# Nanobody substitutions against a Nocardia recombinase domain

The target was a resolvase/invertase-type recombinase catalytic domain-containing protein from Nocardia.

Target sequence: MTFLALGYLRTDVSRQQREWDEARIRSLARRLGYDLADTIACDADDPVQVQRLMETVHELDVEAVIVPTADHFDEHTVPAELIKVTDVITVAPEQTFARWSTGALPRHD

Starting nanobody, numbered sequentially along the chain: QVQLQESGGGLVQAGGSLRLSCAASGSISNFYRMGWYRQAPGKQRELVAHSYIDGTTRYADSVKGRFTISRDNAKNTVYLQMNSLKPEDTAVYYCNALGETGYYGYTPYWGQGTQVTVSS

The two are predicted to dock like this:
Amino acid sequence: MTFLALGYLRTDVSRQQREWDEARIRSLARRLGYDLADTIACDADDPVQVQRLMETVHELDVEAVIVPTADHFDEHTVPAELIKVTDVITVAPEQTFARWSTGALPRHD
Amino acid sequence: QVQLQESGGGLVQAGGSLRLSCAASGSISNFYRMGWYRQAPGKQRELVAHSYIDGTTRYADSVKGRFTISRDNAKNTVYLQMNSLKPEDTAVYYCNALGETGYYGYTPYWGQGTQVTVSS
């Protein structure tokens, strides 16, 4: 397997559904042909959640980060700085926030 | 709404070549990324190659140098030229495309698959 993915979730968002969220991340990674290296779980108190995630993305050279929903990020929005270094895939709704080869975000209006 | 149709699969002897095609039809005409996946019996689906709208390509190590992905954006069609085929390449090959859905997101669309069988 040459295409790695990394799971990500906030424990304060998943709460009692954490096992379900981990399972659906694993299921989507399988369907998309990624080898899921790990799922990183952070709590609400971690002030550098995205930066730690980005460090792991670089260390493992992953192609995608898979999250249950955008609610697992501040402002319910996939961070632009994360998309610049990797694809971000939400499970529900199933969407890919795609990096461009230049690091520019897709234009939307 | 969007339909992907694969073609070009079949039976071929080891060392042979096949060319797969995947045409996208429907209401979406610009795809950020088109690609090929494959699944052999009893194995997980694996990503074979991606072709991004800007011409960037990525390949799995197992096919690099033997397979070439290309696309015709005017026809919304992606191709996979498969040379020096090995029995290990035997699988159902699936076309995948990411189409625009809104602000930052793209929705995946999948074809039904085409069988490639490489005899030893």
């Amino acid at each position: 397997m040459t295409f790695l993915a990394l799971g990500y979730l906030r424990t304060d968002v998943s709460r009692q559904q954490r096992e379900w969220d981990e399972a659906r991340i694993r299921s989507l990674a399988r369907r998309l042909g990624y080898d899921l290296a790990d799922t990183i779980a952070c709590d609400a108190d971690d002030p550098v959640q995205v930066q730690r995630l980005m460090e792991t993305v670089h260390e493992l050279d992953v192609e995608a980060v898979i999250v249950p929903t955008a609610d697992h990020f501040d402002e319910h929005t996939v961070p632009a700085e994360l998309i610049k270094v990797t694809d971000v895939i939400t499970v529900a709704p199933e969407q890919t926030f795609a990096r461009w080869s230049t690091g520019a975000l897709p234009r939307h209006d | 709404q969007v339909q992907l149709q694969e073609s070009g699969g079949g039976l071929v002897q080891a060392g042979g070549s096949l060319r797969l095609s995947c045409a996208a039809s429907g209401s979406i005409s610009n795809f950020y990324r088109m690609g090929w996946y494959r699944q052999a019996p009893g194995k997980q689906r694996e990503l074979v190659a991606h072709s991004y709208i800007d011409g960037t390509t990525r390949y799995a190590d197992s096919v690099k140098g033997r397979f070439t992905i290309s696309r015709d954006n005017a026809k919304n069609t992606v191709y996979l030229q498969m040379n020096s085929l090995k029995p290990e390449d035997t699988a159902v090959y699936y076309c995948n495309a990411l189409g625009e859905t809104g602000y930052y997101g793209y929705t995946p669309y999948w074809g039904q698959g085409t069988q490639v069988t490489v005899s030893s």

All structures and binding changes below were predicted by computation, not observed in experiments.

## 1. Y103T and P108K

The Y103T/P108K variant was predicted to reduce binding relative to its parent, the starting nanobody. It shrank a CDR3 aromatic and replaced a rigid CDR3 proline with a flexible cation. Neither design docked reliably, so contacts could not explain the loss.

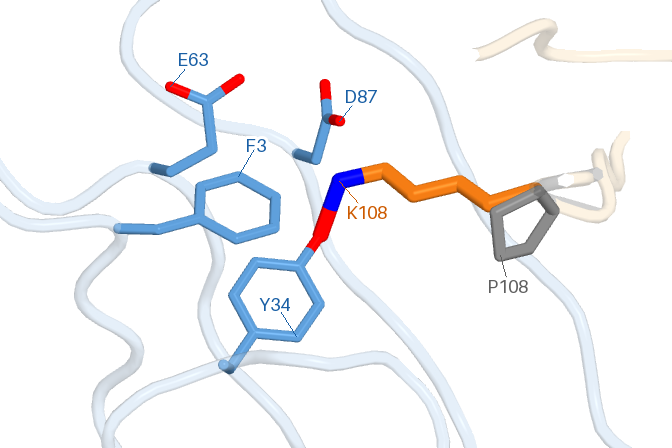
P108K near target F3, Y34, E63 and D87, with the parent overlaid on the new pose (old side chain gray, new orange, target blue). These views use one predicted model apiece and draw its polar contacts as dashes; the text counts only contacts that most of the models share.

## 2. R33S and Y106V

The computed binding outlook for R33S/Y106V was negative. The binder gave up a positive charge in CDR1 and an aromatic ring in CDR3, and its placement remained uncertain.

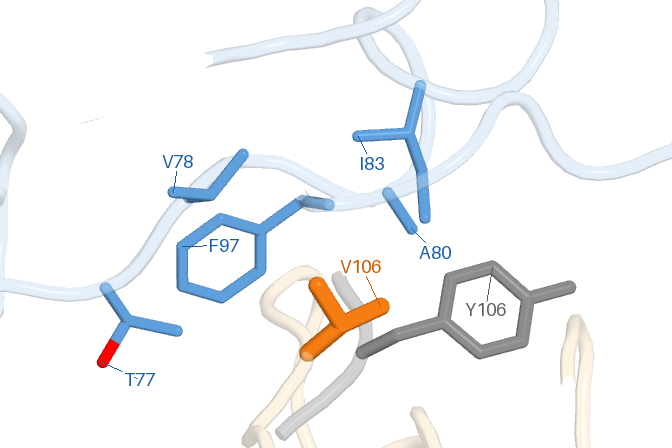
Y106V near target V78, I83 and F97, with the parent overlaid on the new pose.

## 3. Y32G and G102Y

Predicted binding deteriorated after Y32G and G102Y. The pair removed a ring from CDR1 and added one to CDR3, without yielding a dependable complex to interpret.

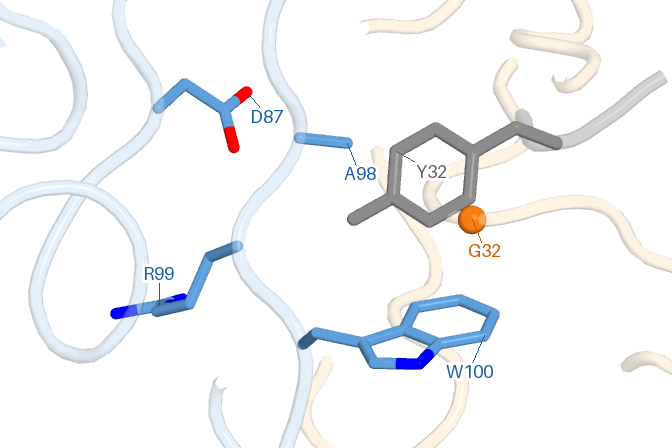
Y32G with target D87, A98, R99 and W100.

## 4. D54F and L98I

With D54F and L98I introduced, modelled affinity fell. A CDR2 acid became aromatic and a CDR3 leucine became beta-branched, but the binding mode stayed unresolved.

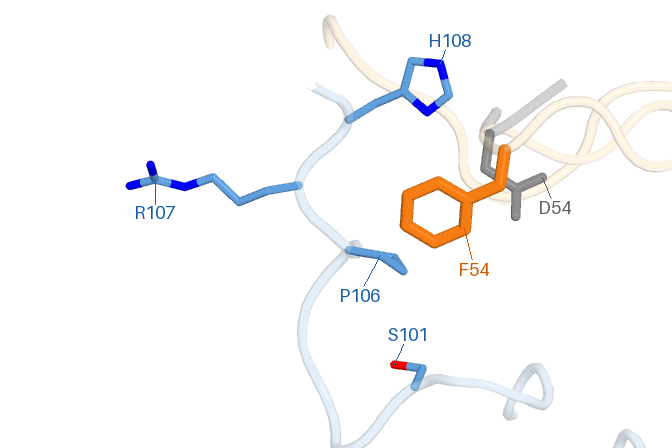
D54F with target S101, P106, R107 and H108.

## 5. L98R and Y104W

The L98R/Y104W variant was expected to weaken binding. Adding charge and a larger ring to CDR3 gave no trustworthy pose.

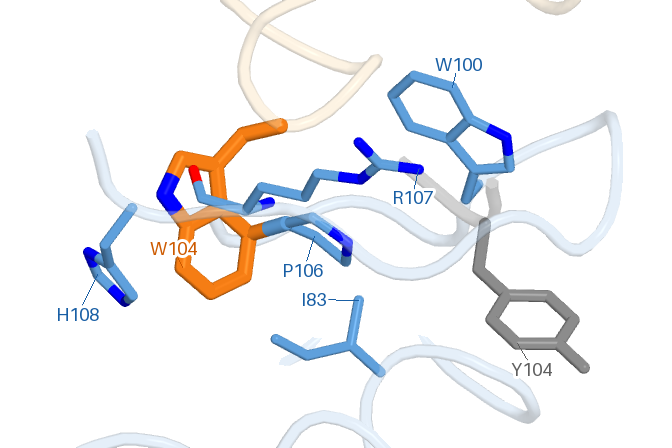
Y104W near target I83, W100 and P106, with the parent overlaid on the new pose.

## 6. L98M and G102L

For L98M/G102L, the predicted outlook was unfavorable. A flexible methionine and an extra hydrophobic side chain in CDR3 left the docking unsettled, and the starting nanobody remained the parent.

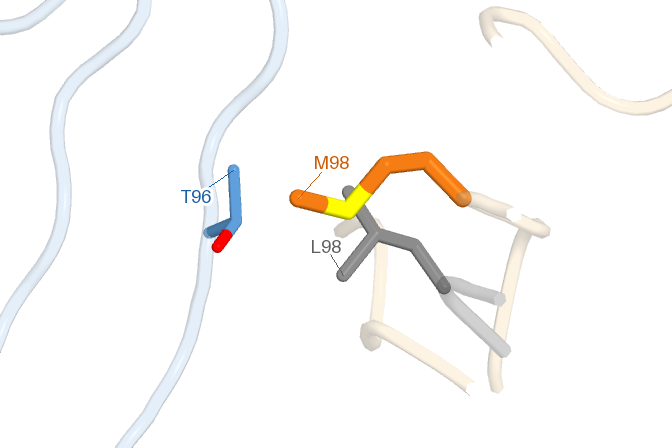
L98M with target T96.

## 7. G105L

Predicted binding improved greatly after G105L. The complex now had a defined pose, with the new CDR3 leucine resting against Q95 and F97 on a target strand. Leucine offers nonpolar surface that glycine lacks and restricts the backbone more, so it may have both anchored and steadied the loop. This variant became the parent.

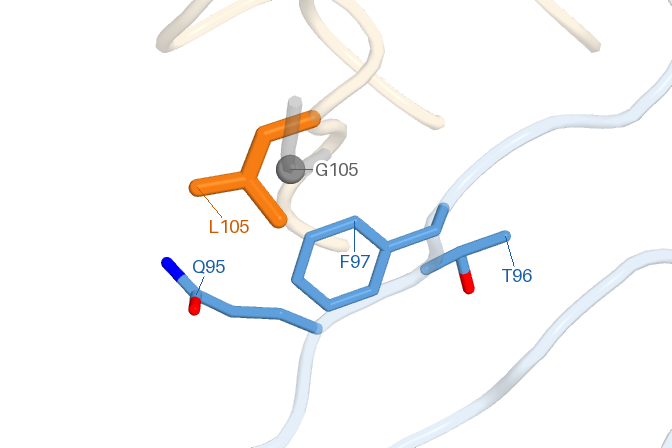
G105L with target Q95, T96 and F97.

## 8. D54E and Y59M

With D54E and Y59M in CDR2, computed affinity rose. Binder residue 54 lay against target W100 before and after lengthening. Binder Y59 had grazed target T2, and methionine brushed both T2 and F3.

Elsewhere, binder T56 met target W100, binder Y103 met target A104, and binder D61 hydrogen-bonded to target T2. The gain may have come from this broader fit, though neither substitution could be credited alone. Both were carried forward.

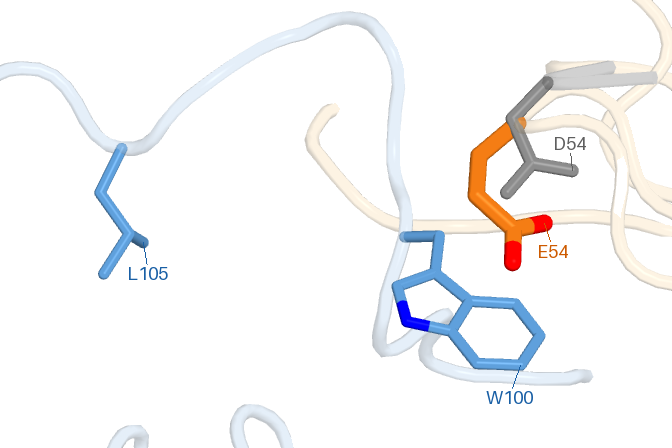
D54E with target W100 and L105.

## 9. Y32H and P108K

The Y32H/P108K variant was predicted to reduce binding sharply. In the parent, CDR1 Y32 hydrogen-bonded to target D87 and nestled against D87, A98 and W100, while CDR3 P108 touched target E94. The variant had no reliable pose. Histidine may have been too short to reach the acid, or losing proline may have loosened CDR3.

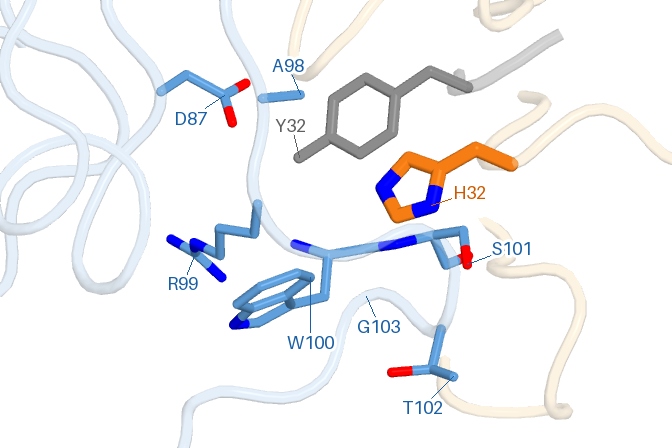
Y32H with target D87, A98, R99 and W100.

## 10. Y32W

The modelled outlook for Y32W alone was strongly negative. The binder tyrosine's hydrogen bond to target D87 and its contacts with A98 and W100 gave way to an uncertain pose. Tryptophan is bulkier and holds its hydrogen-bond donor differently, which this parent perhaps could not accommodate.

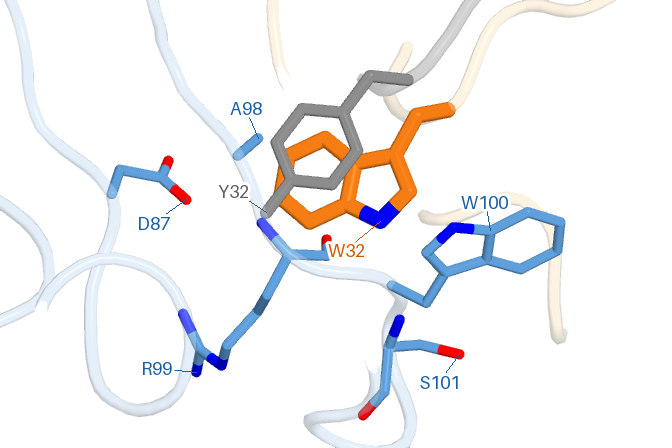
Y32W with target D87, A98, R99 and W100.

## 11. N30S and T56I

Predicted binding improved after N30S and T56I. Residue 30 in CDR1 had no persistent target contact in either form, and CDR2 residue 56 lost its contact with target W100 on becoming isoleucine. The contacts therefore did not explain the gain. Both substitutions entered the parent.

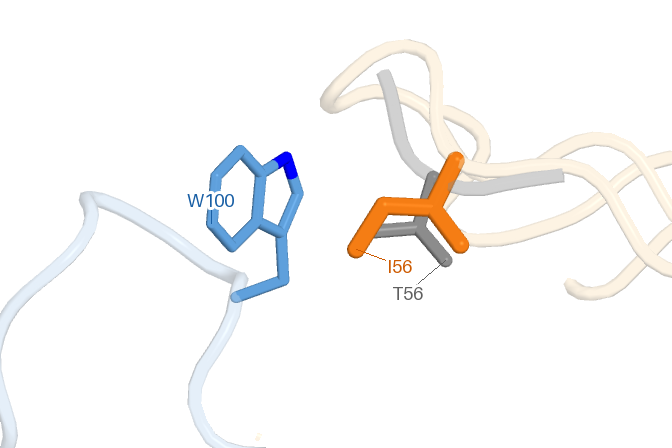
T56I with target W100.

## 12. Y52E and Y104W

With Y52E and Y104W introduced, expected affinity fell steeply. CDR2 Y52 had lightly touched target E63 and D87, whereas glutamate made no lasting contact, plausibly because those acids repelled it.

CDR3 Y104 had shared a backbone hydrogen bond with target A98, hydrogen-bonded to the backbone of A104 and L105, and lain against R99, S101 and A104 through P106. Tryptophan contacted target I83, A98, W100, L105 and P106 but kept none of those hydrogen bonds. A new salt bridge from binder R33 to target D87 evidently did not compensate.

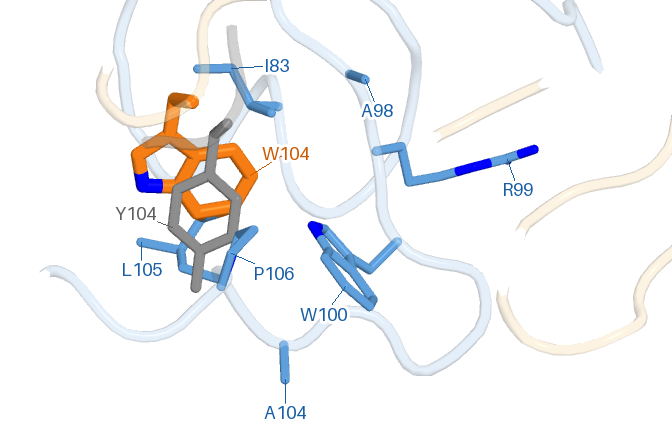
Y104W with target I83, A98, W100, L105 and P106.

## 13. Y104K and P108G

The Y104K/P108G variant was computed to weaken binding. Binder K104 kept the backbone hydrogen bond with target A98 but none of the tyrosine's other contacts, and G108 lost proline's contact with target E94. Binder Y32 gained a hydrogen bond to the target W100 backbone. The decline probably reflected lost CDR3 packing, added flexibility or both.

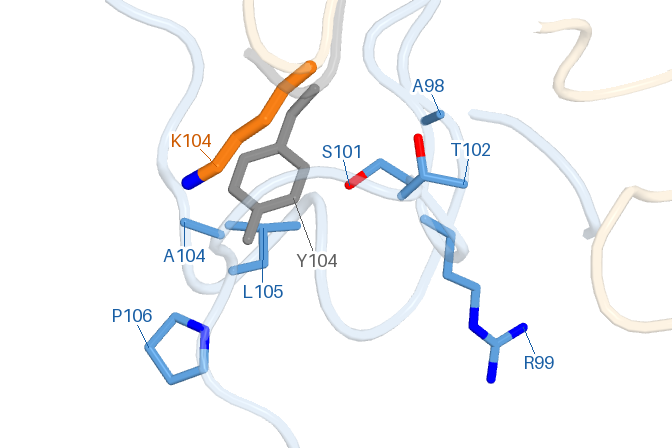
Y104K with target A98, R99, S101, A104, L105 and P106.

## 14. E100N and Y103E

The predicted outlook for E100N/Y103E was very poor. In CDR3, E100 had touched and hydrogen-bonded to target S101, and Y103 had leaned on target P106. Neither replacement held a stable contact, and the pose shifted. Asparagine's shorter reach and the loss of a ring against proline were both plausible causes.

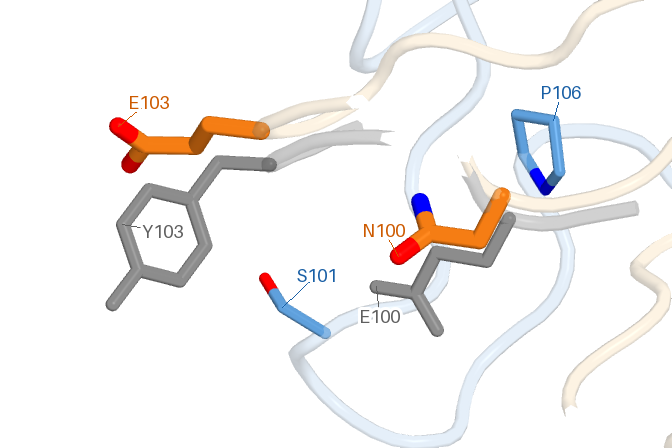
Y103E and E100N with target S101 and P106.

## 15. Y104F and Y106R

Modelled binding deteriorated markedly after Y104F and Y106R in CDR3. Binder F104 kept the backbone bond with target A98 and touched I83, but lost tyrosine's contacts along the target loop, including the hydrogen bonds to A104 and L105.

Binder R106 preserved the backbone bond with target T96 and contacts with T96 and A98, but lost the hydrogen bond to the S101 backbone. With main-chain pairing intact, the result suggested that one or both tyrosine hydroxyls helped hold the target loop.

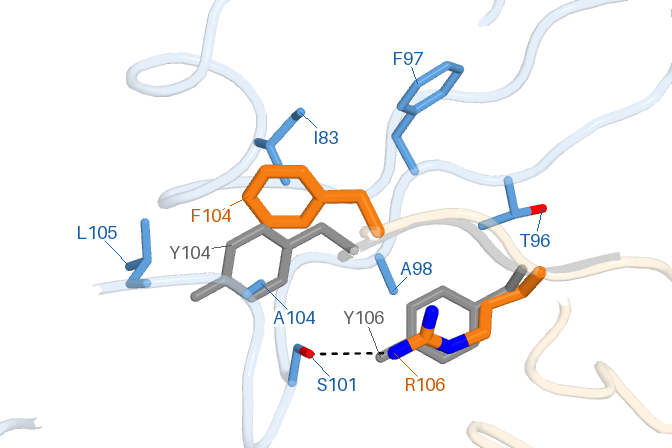
Y104F and Y106R with target I83, T96, A98, S101, A104 and L105.

## 16. Y32W and E54D

With Y32W and E54D introduced, predicted affinity rose. In CDR1, W32 retained tyrosine's hydrogen bond to target D87 and its contacts with D87, A98 and W100, and also reached R99. In CDR2, the restored D54 kept the salt bridge to target R99 but no longer touched W100. Binder H50 and Y52 gained hydrogen bonds to target E63, with Y52 also settling against it.

Y32W alone had been strongly unfavorable in variant 10. The shorter acid may have made room for it, although the parent had also acquired N30S and T56I since then. Both substitutions were kept.

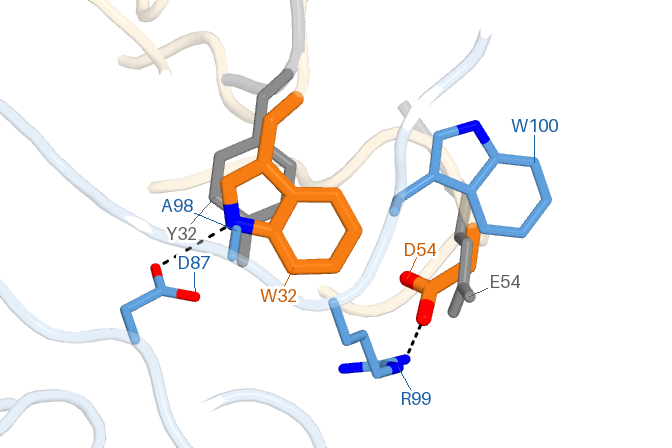
Y32W and E54D with target D87, A98, R99 and W100.

## The resulting design and the target's preferences

Variant 16 was the best overall, with a confidently modelled interface and far better predicted binding than the start. It carried N30S, Y32W, T56I, Y59M and G105L.

Final sequence: QVQLQESGGGLVQAGGSLRLSCAASGSISSFWRMGWYRQAPGKQRELVAHSYIDGITRMADSVKGRFTISRDNAKNTVYLQMNSLKPEDTAVYYCNALGETGYYLYTPYWGQGTQVTVSS

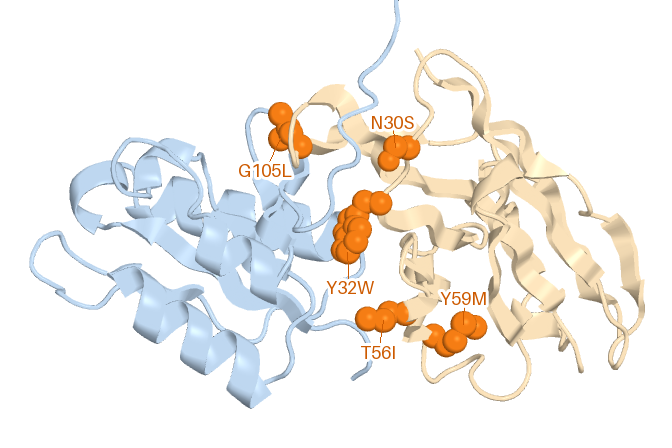
The final complex, with the target pale blue, the binder pale orange and side chains that differ from the start as orange spheres.

The predictions favored a CDR3 lying along the target's Q95–F97 strand and the loop after it. Leucine at binder 105, against target Q95 and F97, was the only gain isolated to one substitution. Tyrosines at binder 104 and 106 paired through their backbones with target A98 and T96 while their side chains engaged the loop. Binder E100 hydrogen-bonded to target S101–G103, flanked by binder Y103 at target S101 and binder P108 at target E94.

Outside CDR3, the models favored a large aromatic hydrogen-bond donor at binder 32 facing target D87, an acid at 54 for target R99, and donors at 50 and 52 for target E63. Binder R58 formed a salt bridge with target D61, and framework residues Y37, Q44, L47, A60 and D61 extended the interface over target T2, F3, R30, L32 and G33.

The predictions disfavored an acid at binder 52 and replacement of E100, P108 or the CDR3 tyrosines, although all of that evidence came from paired substitutions. Tryptophan at binder 32 was favored only alongside D54, S30 and I56, so its benefit should not be assumed in another background.